Interviewer: What chemical problem does this site on the DUF3253 domain-containing protein from Gammaproteobacteria pose?

Designer: It mixes aromatic and aliphatic side chains with charges of both signs. A binder has to cover the greasy surface without stranding charged groups away from water or a partner.

Interviewer: The target sequence is: MISKSFAEDAFAERIRECMLELLIERGPGRTICVSEAAQTLALRIGFHWHDLMRPVRTVAASLGDAGVIEALQHERVVDIRVARGPVRLRLRAMAGQRSAQG

The starting design, a 64-residue minibinder, is: SFEKEFEAIKSLLEAGNLDEAMSKAKKLLEKYRKDEDLSIQVIQIMFVIENMMEERKRKEGGNQ

In silico complex, binder last:
Amino acid sequence: MISKSFAEDAFAERIRECMLELLIERGPGRTICVSEAAQTLALRIGFHWHDLMRPVRTVAASLGDAGVIEALQHERVVDIRVARGPVRLRLRAMAGQRSAQG
Amino acid sequence: SFEKEFEAIKSLLEAGNLDEAMSKAKKLLEKYRKDEDLSIQVIQIMFVIENMMEERKRKEGGNQ
């Protein structure tokens, strides 16, 4: 039986997967547009990408809270929840803190 | 009502009628596009249906 929470979790997981794949493909230290993640997802399920922007930004905010990524505008780190206009995403700097336990 | 139509989609996908489930889901999305909360639920279930259609395709093609 498919529940609403299952669908919600699966969708959020796919968005997260898509964003991280794009960041990895772009390379460490590089950024992607939030719209690139939305466009990739929209192609898969047949929507206009701007209809998916809010769900994508919500997942990006969650990844930011978890310390996985950071959001940028005009080369400055911003809060994606309040930023207006195009936002770029980057994997958090690899200071090795999680790996170095430090 | 949204709930009745949404449950019909779930019943179709659980019965394996994925093409019909997707068709109904697309129509439901158009009907409720302006309702941000309801339309996202439809998008989420459409995503699940697409995953199931892909899995069916892999199993049917890969089992040959």
């Amino acid at each position: 039986m498919i529940s609403k929470s299952f669908a919600e979790d699966a969708f959020a997981e796919r968005i997260r997967e898509c964003m991280l794949e794009l960041l990895i493909e772009r390379g460490p230290g590089r950024t992607i547009c939030v719209s690139e993640a939305a466009q990739t997802l929209a192609l898969r399920i047949g929507f206009h990408w701007h209809d998916l922007m809010r769900p994508v930004r919500t997942v990006a905010a969650s990844l930011g809270d978890a310390g996985v990524i950071e959001a940028l505008q005009h080369e400055r780190v911003v809060d994606i929840r309040v930023a207006r206009g195009p936002v770029r995403l980057r994997l958090r700097a690899m200071a090795g803190q999680r790996s170095a336990q430090g | 009502s949204f709930e009745k139509e949404f449950e019909a989609i779930k019943s179709l996908l659980e019965a394996g009628n994925l093409d019909e489930a997707m068709s109904k889901a697309k129509k439901l999305l158009e009907k409720y596009r302006k309702d941000e909360d309801l339309s996202i639920q439809v998008i989420q279930i459409m995503f699940v249906i697409e995953n199931m259609m892909e899995e069916r395709k892999r199993k049917e093609g890969g089992n040959q």

How are its variants judged?

Designer: Each is built on the best design so far, called the reference, and compared with it. All structures and binding outcomes here are computational estimates, and none has been measured.

Interviewer: How do you rate binder Gln41 to Asp for affinity: positive, negative or null?

Designer: Negative, by prediction. On helix 3, Gln41 rests against target Lys4, and Asp turns that contact into a salt bridge. Nearby packing increases, but binder Lys10 loses its hydrogen bond to the backbone of target Ile2. These contacts don't clearly explain the decline.

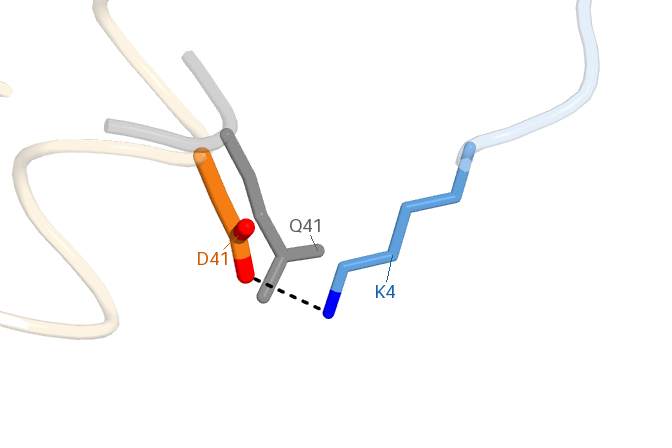
Binder Gln41 to Asp beside target Lys4, with the old side chain gray, the new one orange and target residues blue. Each close-up shows one of several predicted models, with close polar atoms joined by dashes; the text goes by what most predictions agree on, which may be fewer bonds.

Interviewer: Is Glu36 to Met likely to make the binder stickier?

Designer: No, it is predicted to be far less sticky. Glu36, on helix 3, lies against target Arg54 and forms a salt bridge with it. With Met, the binder has no reliable placement, plausibly because a nonpolar side chain cannot pair with arginine's charged tip.

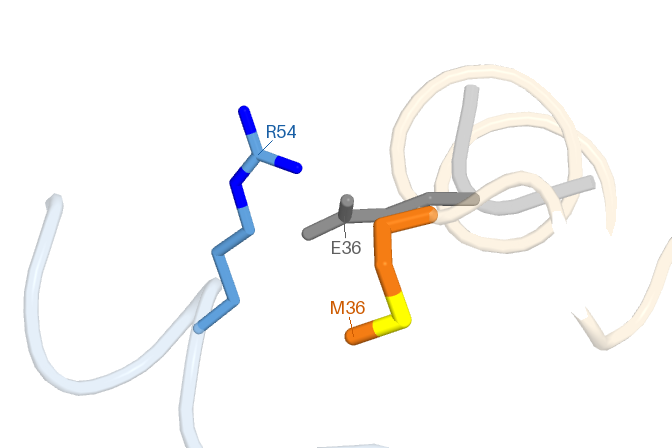
Binder Glu36 to Met, with target Arg54.

Interviewer: Compared with the reference, does Gln44 to Met improve binding?

Designer: No, predicted binding declines sharply. Gln44 sits on helix 3 against target Ala7, Glu8 and Phe11. The Met design's bound arrangement is uncertain. The two side chains are similar in size, so I infer that the amide suits this partly polar spot.

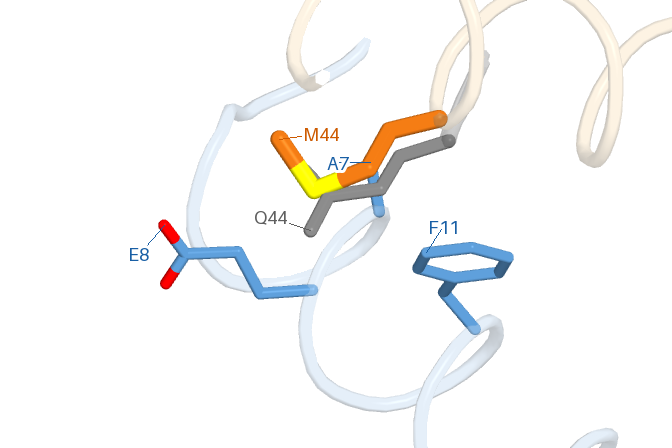
Binder Gln44 to Met, with target Ala7, Glu8 and Phe11.

Interviewer: What's the binding outcome of Gln44 to Arg?

Designer: A predicted reduction, again without a dependable model of the complex. Polarity alone seems insufficient: Arg is longer than Gln and charged, and may fit poorly against target Ala7 and Phe11 despite the nearby Glu8.

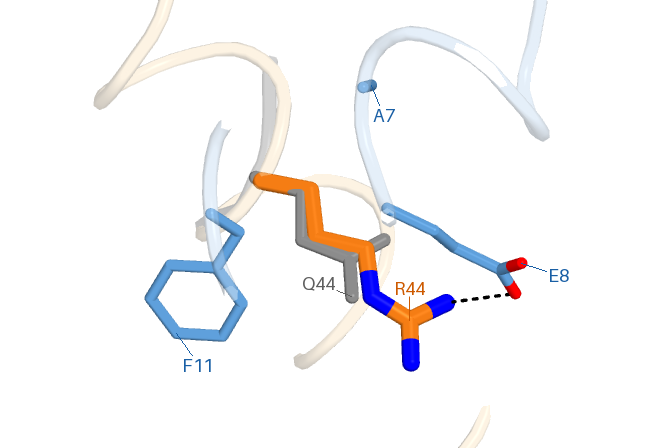
Binder Gln44 to Arg, with target Ala7, Glu8 and Phe11.

Interviewer: How would you rate Glu14 to Lys for affinity?

Designer: Negative, as modelled. Glu14, on helix 1, contacts target Met1 and hydrogen-bonds to the backbone of target Ile2. Lys only grazes Met1, and the bonds from binder positions 10 and 14 to Ile2 both disappear. A positive charge may be unwelcome so near the target's amino terminus.

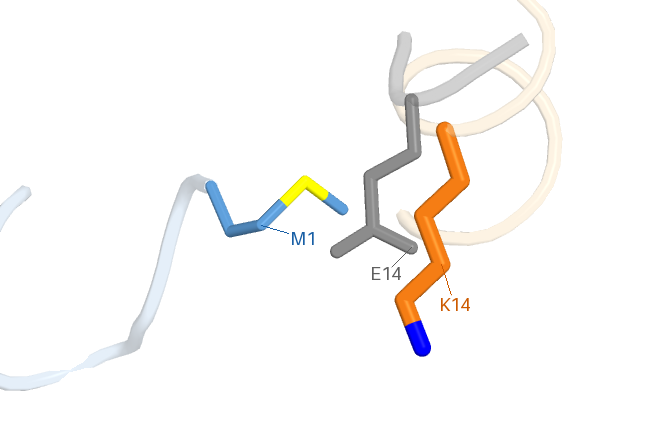
Binder Glu14 to Lys near target Met1, with the old binder laid onto the new pose.

Interviewer: Would Glu14 to Trp make the binder stickier?

Designer: No, it is expected to be less sticky. Where Glu meets target Met1 and Ile2, Trp yields no trustworthy arrangement. Its bulky ring may be hard to accommodate against that end of the target chain.

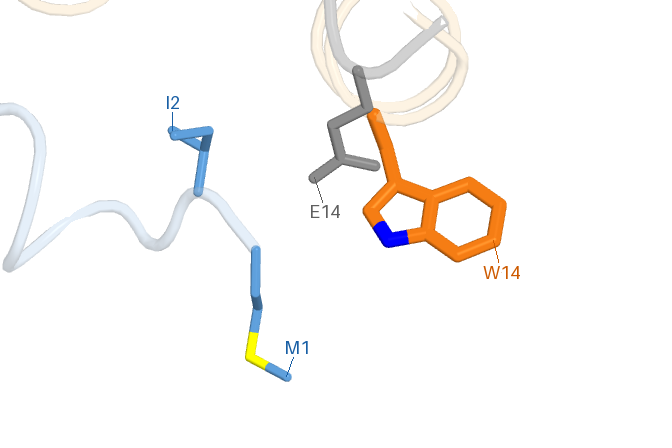
Binder Glu14 to Trp, with target Met1 and Ile2.

Interviewer: Does the Val48 to Lys design bind better than the reference?

Designer: No, computed binding falls steeply. Val48, on helix 3, nestles among target Ile2, Phe6 and Ala7. The Lys design cannot be placed with confidence, probably because it pushes a long, charged side chain into a nonpolar patch.

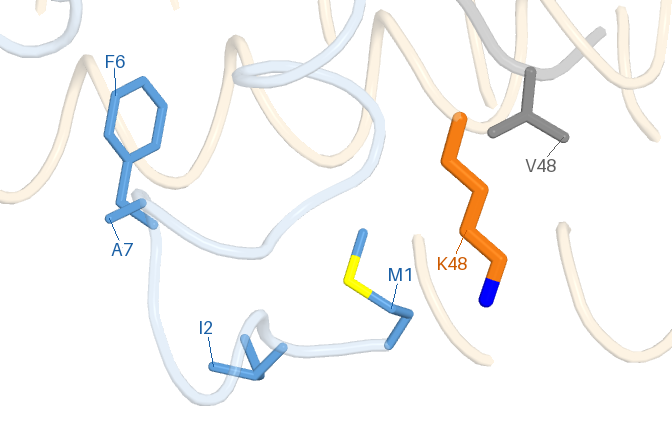
Binder Val48 to Lys, with target Met1, Ile2, Phe6 and Ala7.

Interviewer: What happens to binding with Ile43 to Val?

Designer: A reduction is predicted. Ile43, on helix 3, meets target Phe11, Phe47 and Leu52. Val reaches the same residues with one carbon fewer, so it presumably fills the space less well. Binder Lys10 and Gln41 also lose their contacts with target Ile2 and Lys4, respectively.

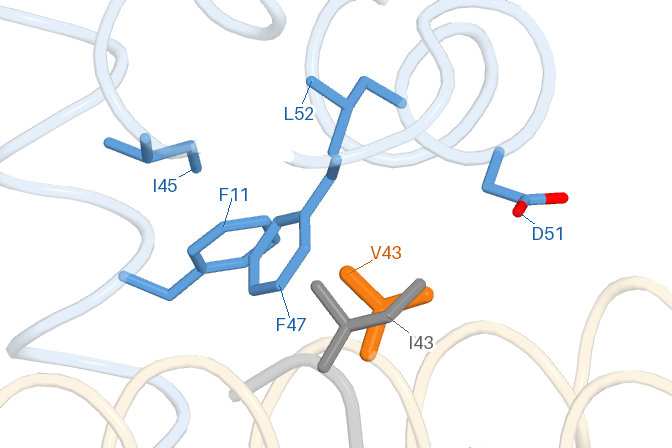
Binder Ile43 to Val, with target Phe11, Ile45, Phe47, Asp51 and Leu52.

Interviewer: Is Glu14 to Asn positive, negative or null for affinity?

Designer: Null, by prediction, so the reference stays. Asn keeps the contact with target Met1, while binder Ile43 gains one with target Asp51. Binder positions 10 and 14 lose their hydrogen bonds to target Ile2, as they do with Lys, which suggests that this loss alone doesn't explain the Lys result.

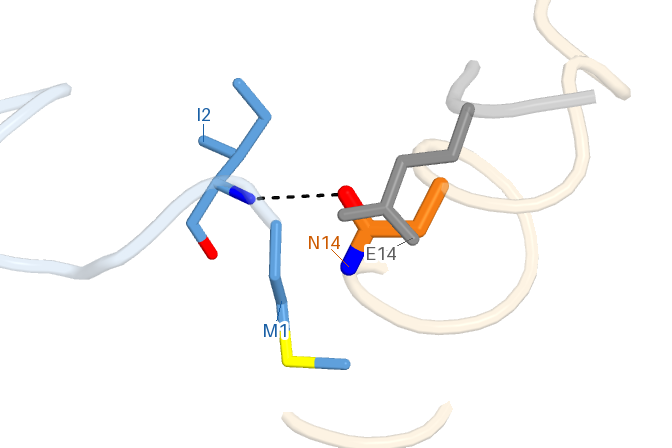
Binder Glu14 to Asn, with target Met1 and Ile2.

Interviewer: Is changing the binder's own Phe6 to Leu likely to make it stickier?

Designer: No, less sticky is the prediction. This helix 1 residue has no consistent contact with the target, yet the Leu design's placement is uncertain. Contacts don't explain that, though the ring might support the binder's fold.

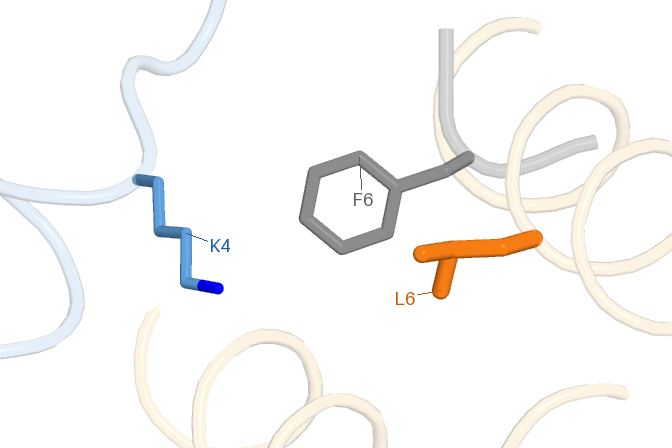
Binder Phe6 to Leu, with target Lys4.

Interviewer: Against the reference, does Glu50 to Asp improve binding?

Designer: No, modelled binding declines. Glu50, on helix 3, only brushes target Arg44, whereas Asp forms a salt bridge with it and touches target Ile45. The added contacts don't account for the result. One possible cost is that Asp favors helices less than Glu does.

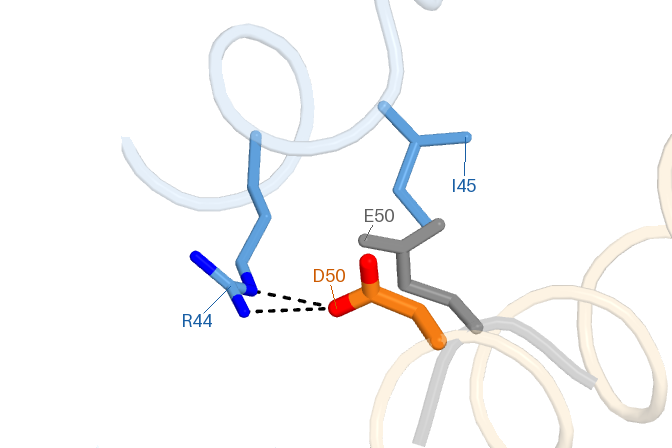
Binder Glu50 to Asp, with target Arg44 and Ile45.

Interviewer: What's the binding outcome of Glu54 to Gln?

Designer: No meaningful shift is predicted, and the mutation isn't kept. Glu54, late in helix 3, forms a salt bridge with target Arg44, while Gln has no lasting target contact. That bridge seems to contribute little, perhaps because water competes for both charges.

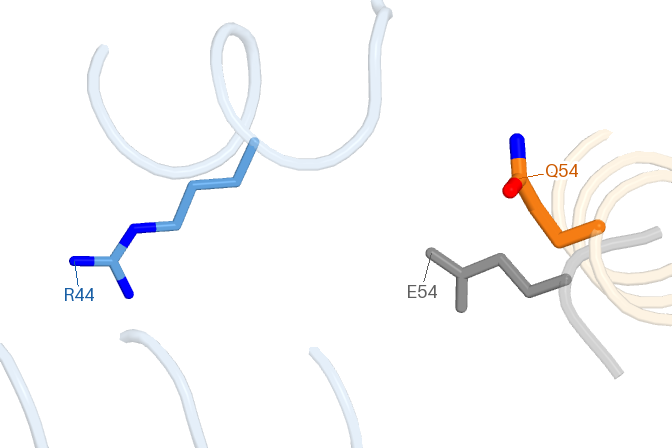
Binder Glu54 to Gln, with target Arg44.

Interviewer: How do you rate Ile43 to Glu for affinity?

Designer: Strongly negative in the predictions, with no convincing bound arrangement. Replacing Ile would put a carboxylate against target Phe11, Phe47 and Leu52, and close to target Asp51. Charge burial and repulsion are both plausible penalties.

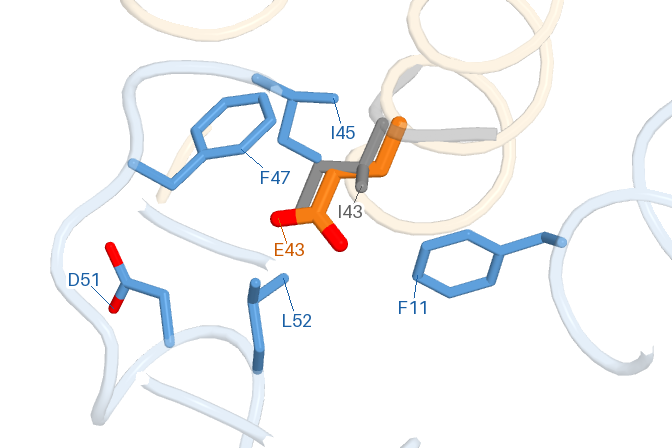
Binder Ile43 to Glu, laid onto the earlier design's pose, with target Phe11, Ile45, Phe47, Asp51 and Leu52.

Interviewer: Should Arg33 to Tyr make the binder stickier?

Designer: No, it is computed to be much less sticky. Arg33 reaches from a binder loop to form a salt bridge with target Asp51. Tyr cannot supply that positive charge, which may be why the design finds no reliable position on the target.

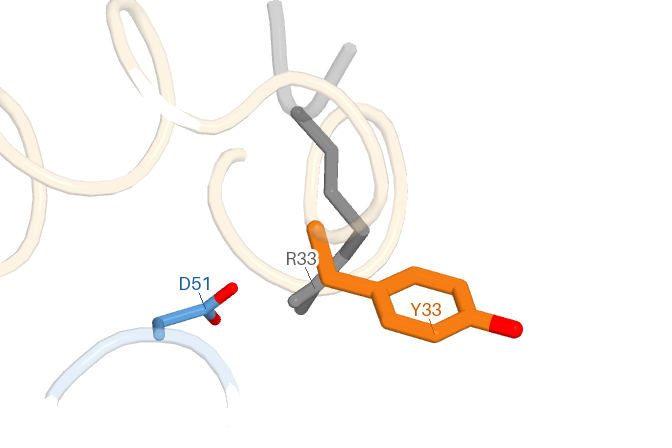
Binder Arg33 to Tyr, with target Asp51.

Interviewer: Compared with the reference, does Ile43 to Met improve binding?

Designer: Yes, predicted binding improves greatly, and this design becomes the reference. Met keeps target Phe11 and Phe47 and trades Leu52 for Asp51. Binder Arg33 gains a hydrogen bond to target His48, and binder Ile40 meets target Arg54, while binder Gln41 eases away from target Lys4. I infer that the longer, unbranched side chain fits this hydrophobic surface better and lets its neighbors settle.

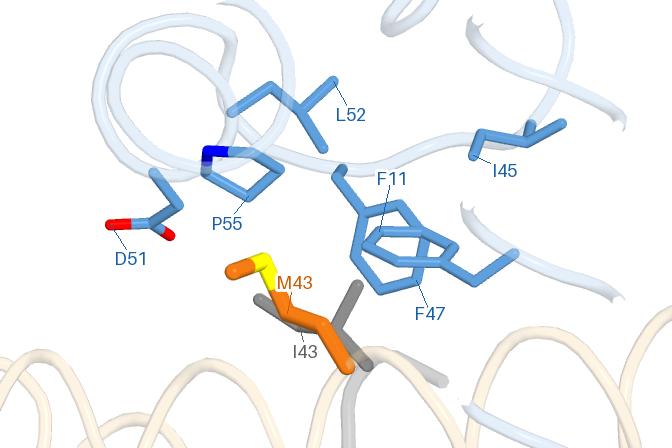
Binder Ile43 to Met, with target Phe11, Ile45, Phe47, Asp51, Leu52 and Pro55.

Interviewer: With Met43 in place, what's the outcome of Gln41 to Trp?

Designer: A large reduction in predicted binding. Gln41 now hardly reaches target Lys4, whereas Trp lies against it. As with Asp here, engaging that lysine more closely accompanies a poorer result, and the contacts don't reveal why.

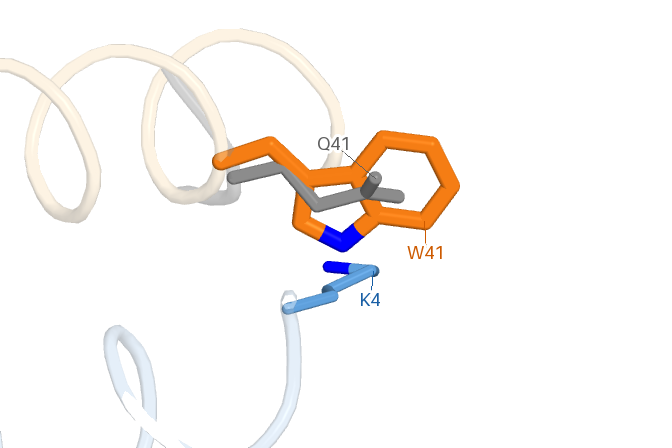
Binder Gln41 to Trp, with target Lys4.

Interviewer: How would you rate binder Phe47 to Val for affinity?

Designer: Positive, by prediction, so Val47 joins Met43 in the reference. On helix 3, Val keeps the ring's contacts with target Ala10, Phe11 and Arg14 and adds the target's own Phe47. Binder Glu30 now touches and hydrogen-bonds to target His48, and binder Met43 reaches target Leu52, although binder Ile40 and Val48 lose target Arg54 and Ile2, respectively. The smaller side chain may let the helix seat more comfortably.

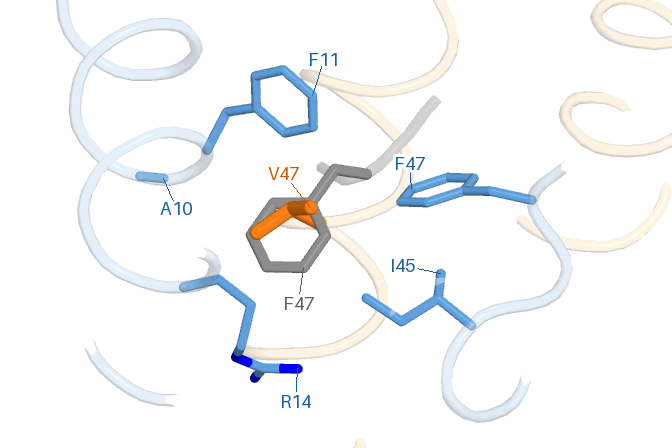
Binder Phe47 to Val, with target Ala10, Phe11, Arg14, Ile45 and Phe47.

Interviewer: Is Met43 to Arg likely to make that binder stickier?

Designer: No, it is predicted to be far less sticky. Met43 lies against target Phe11, Phe47, Asp51 and Leu52, and with Arg the complex is uncertain. Even with Asp51 as a possible partner, a charge seems unsuited to such greasy surroundings.

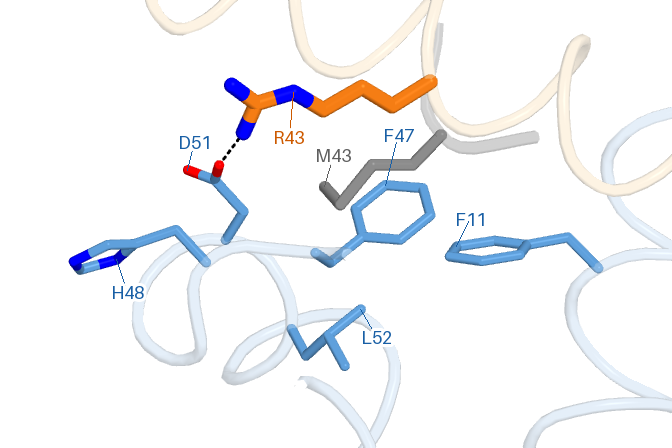
Binder Met43 to Arg, with target Phe11, Phe47, His48, Asp51 and Leu52.

Interviewer: Does Glu36 to Gln improve binding over the reference?

Designer: No, predicted binding is on a par, so Glu stays. Gln replaces the salt bridge to target Arg54 with a hydrogen bond and close packing. Given how Met fares in the starting design, this position appears to need a polar partner for the arginine, though not necessarily a charged one.

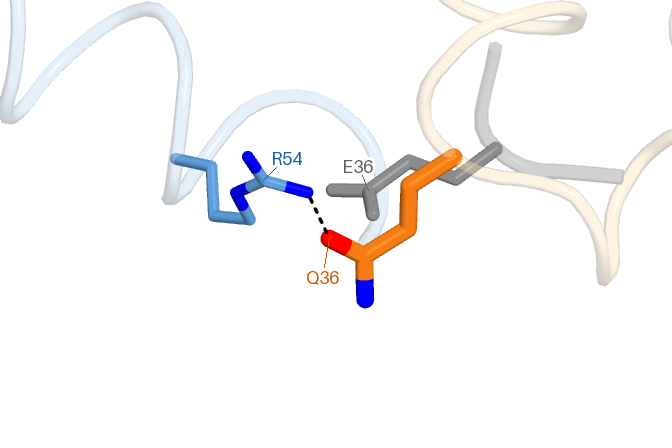
Binder Glu36 to Gln, with target Arg54.

Interviewer: Which design is best overall?

Designer: The one carrying Ile43 to Met and Phe47 to Val. It is predicted to bind far better than the start, and its interface is modelled with confidence.

Its sequence is: SFEKEFEAIKSLLEAGNLDEAMSKAKKLLEKYRKDEDLSIQVMQIMVVIENMMEERKRKEGGNQ

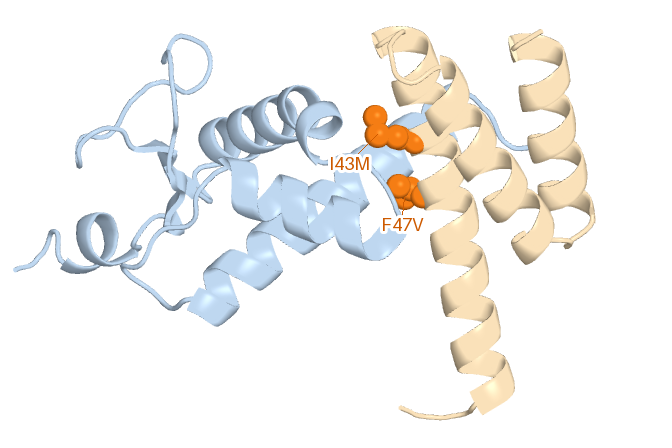
The whole final complex, with the target pale blue, the binder pale orange and the side chains that differ from the start as orange spheres.

Interviewer: What does this target want from a binder?

Designer: The predictions favor a well-fitted nonpolar face on binder helix 3. Flexible Met43 and compact Val47 both cover target Phe11 and Phe47, while binder Val48 meets target Phe6 and Ala7. Among them, binder position 44 does better with Gln than with Met or Arg.

Around that core, they favor binder Arg33 facing target Asp51 and His48, and Glu or Gln at binder position 36 facing target Arg54. Binder position 14 tolerates Asn, and position 54 tolerates Gln.

They disfavor charges at binder positions 43 and 48, a smaller side chain at 43, Lys or Trp at 14, Asp or Trp at 41, Asp at 50 and Leu at 6. An added salt bridge is no guarantee of better predicted binding. Here the gains come from reshaping hydrophobic side chains that already face the target.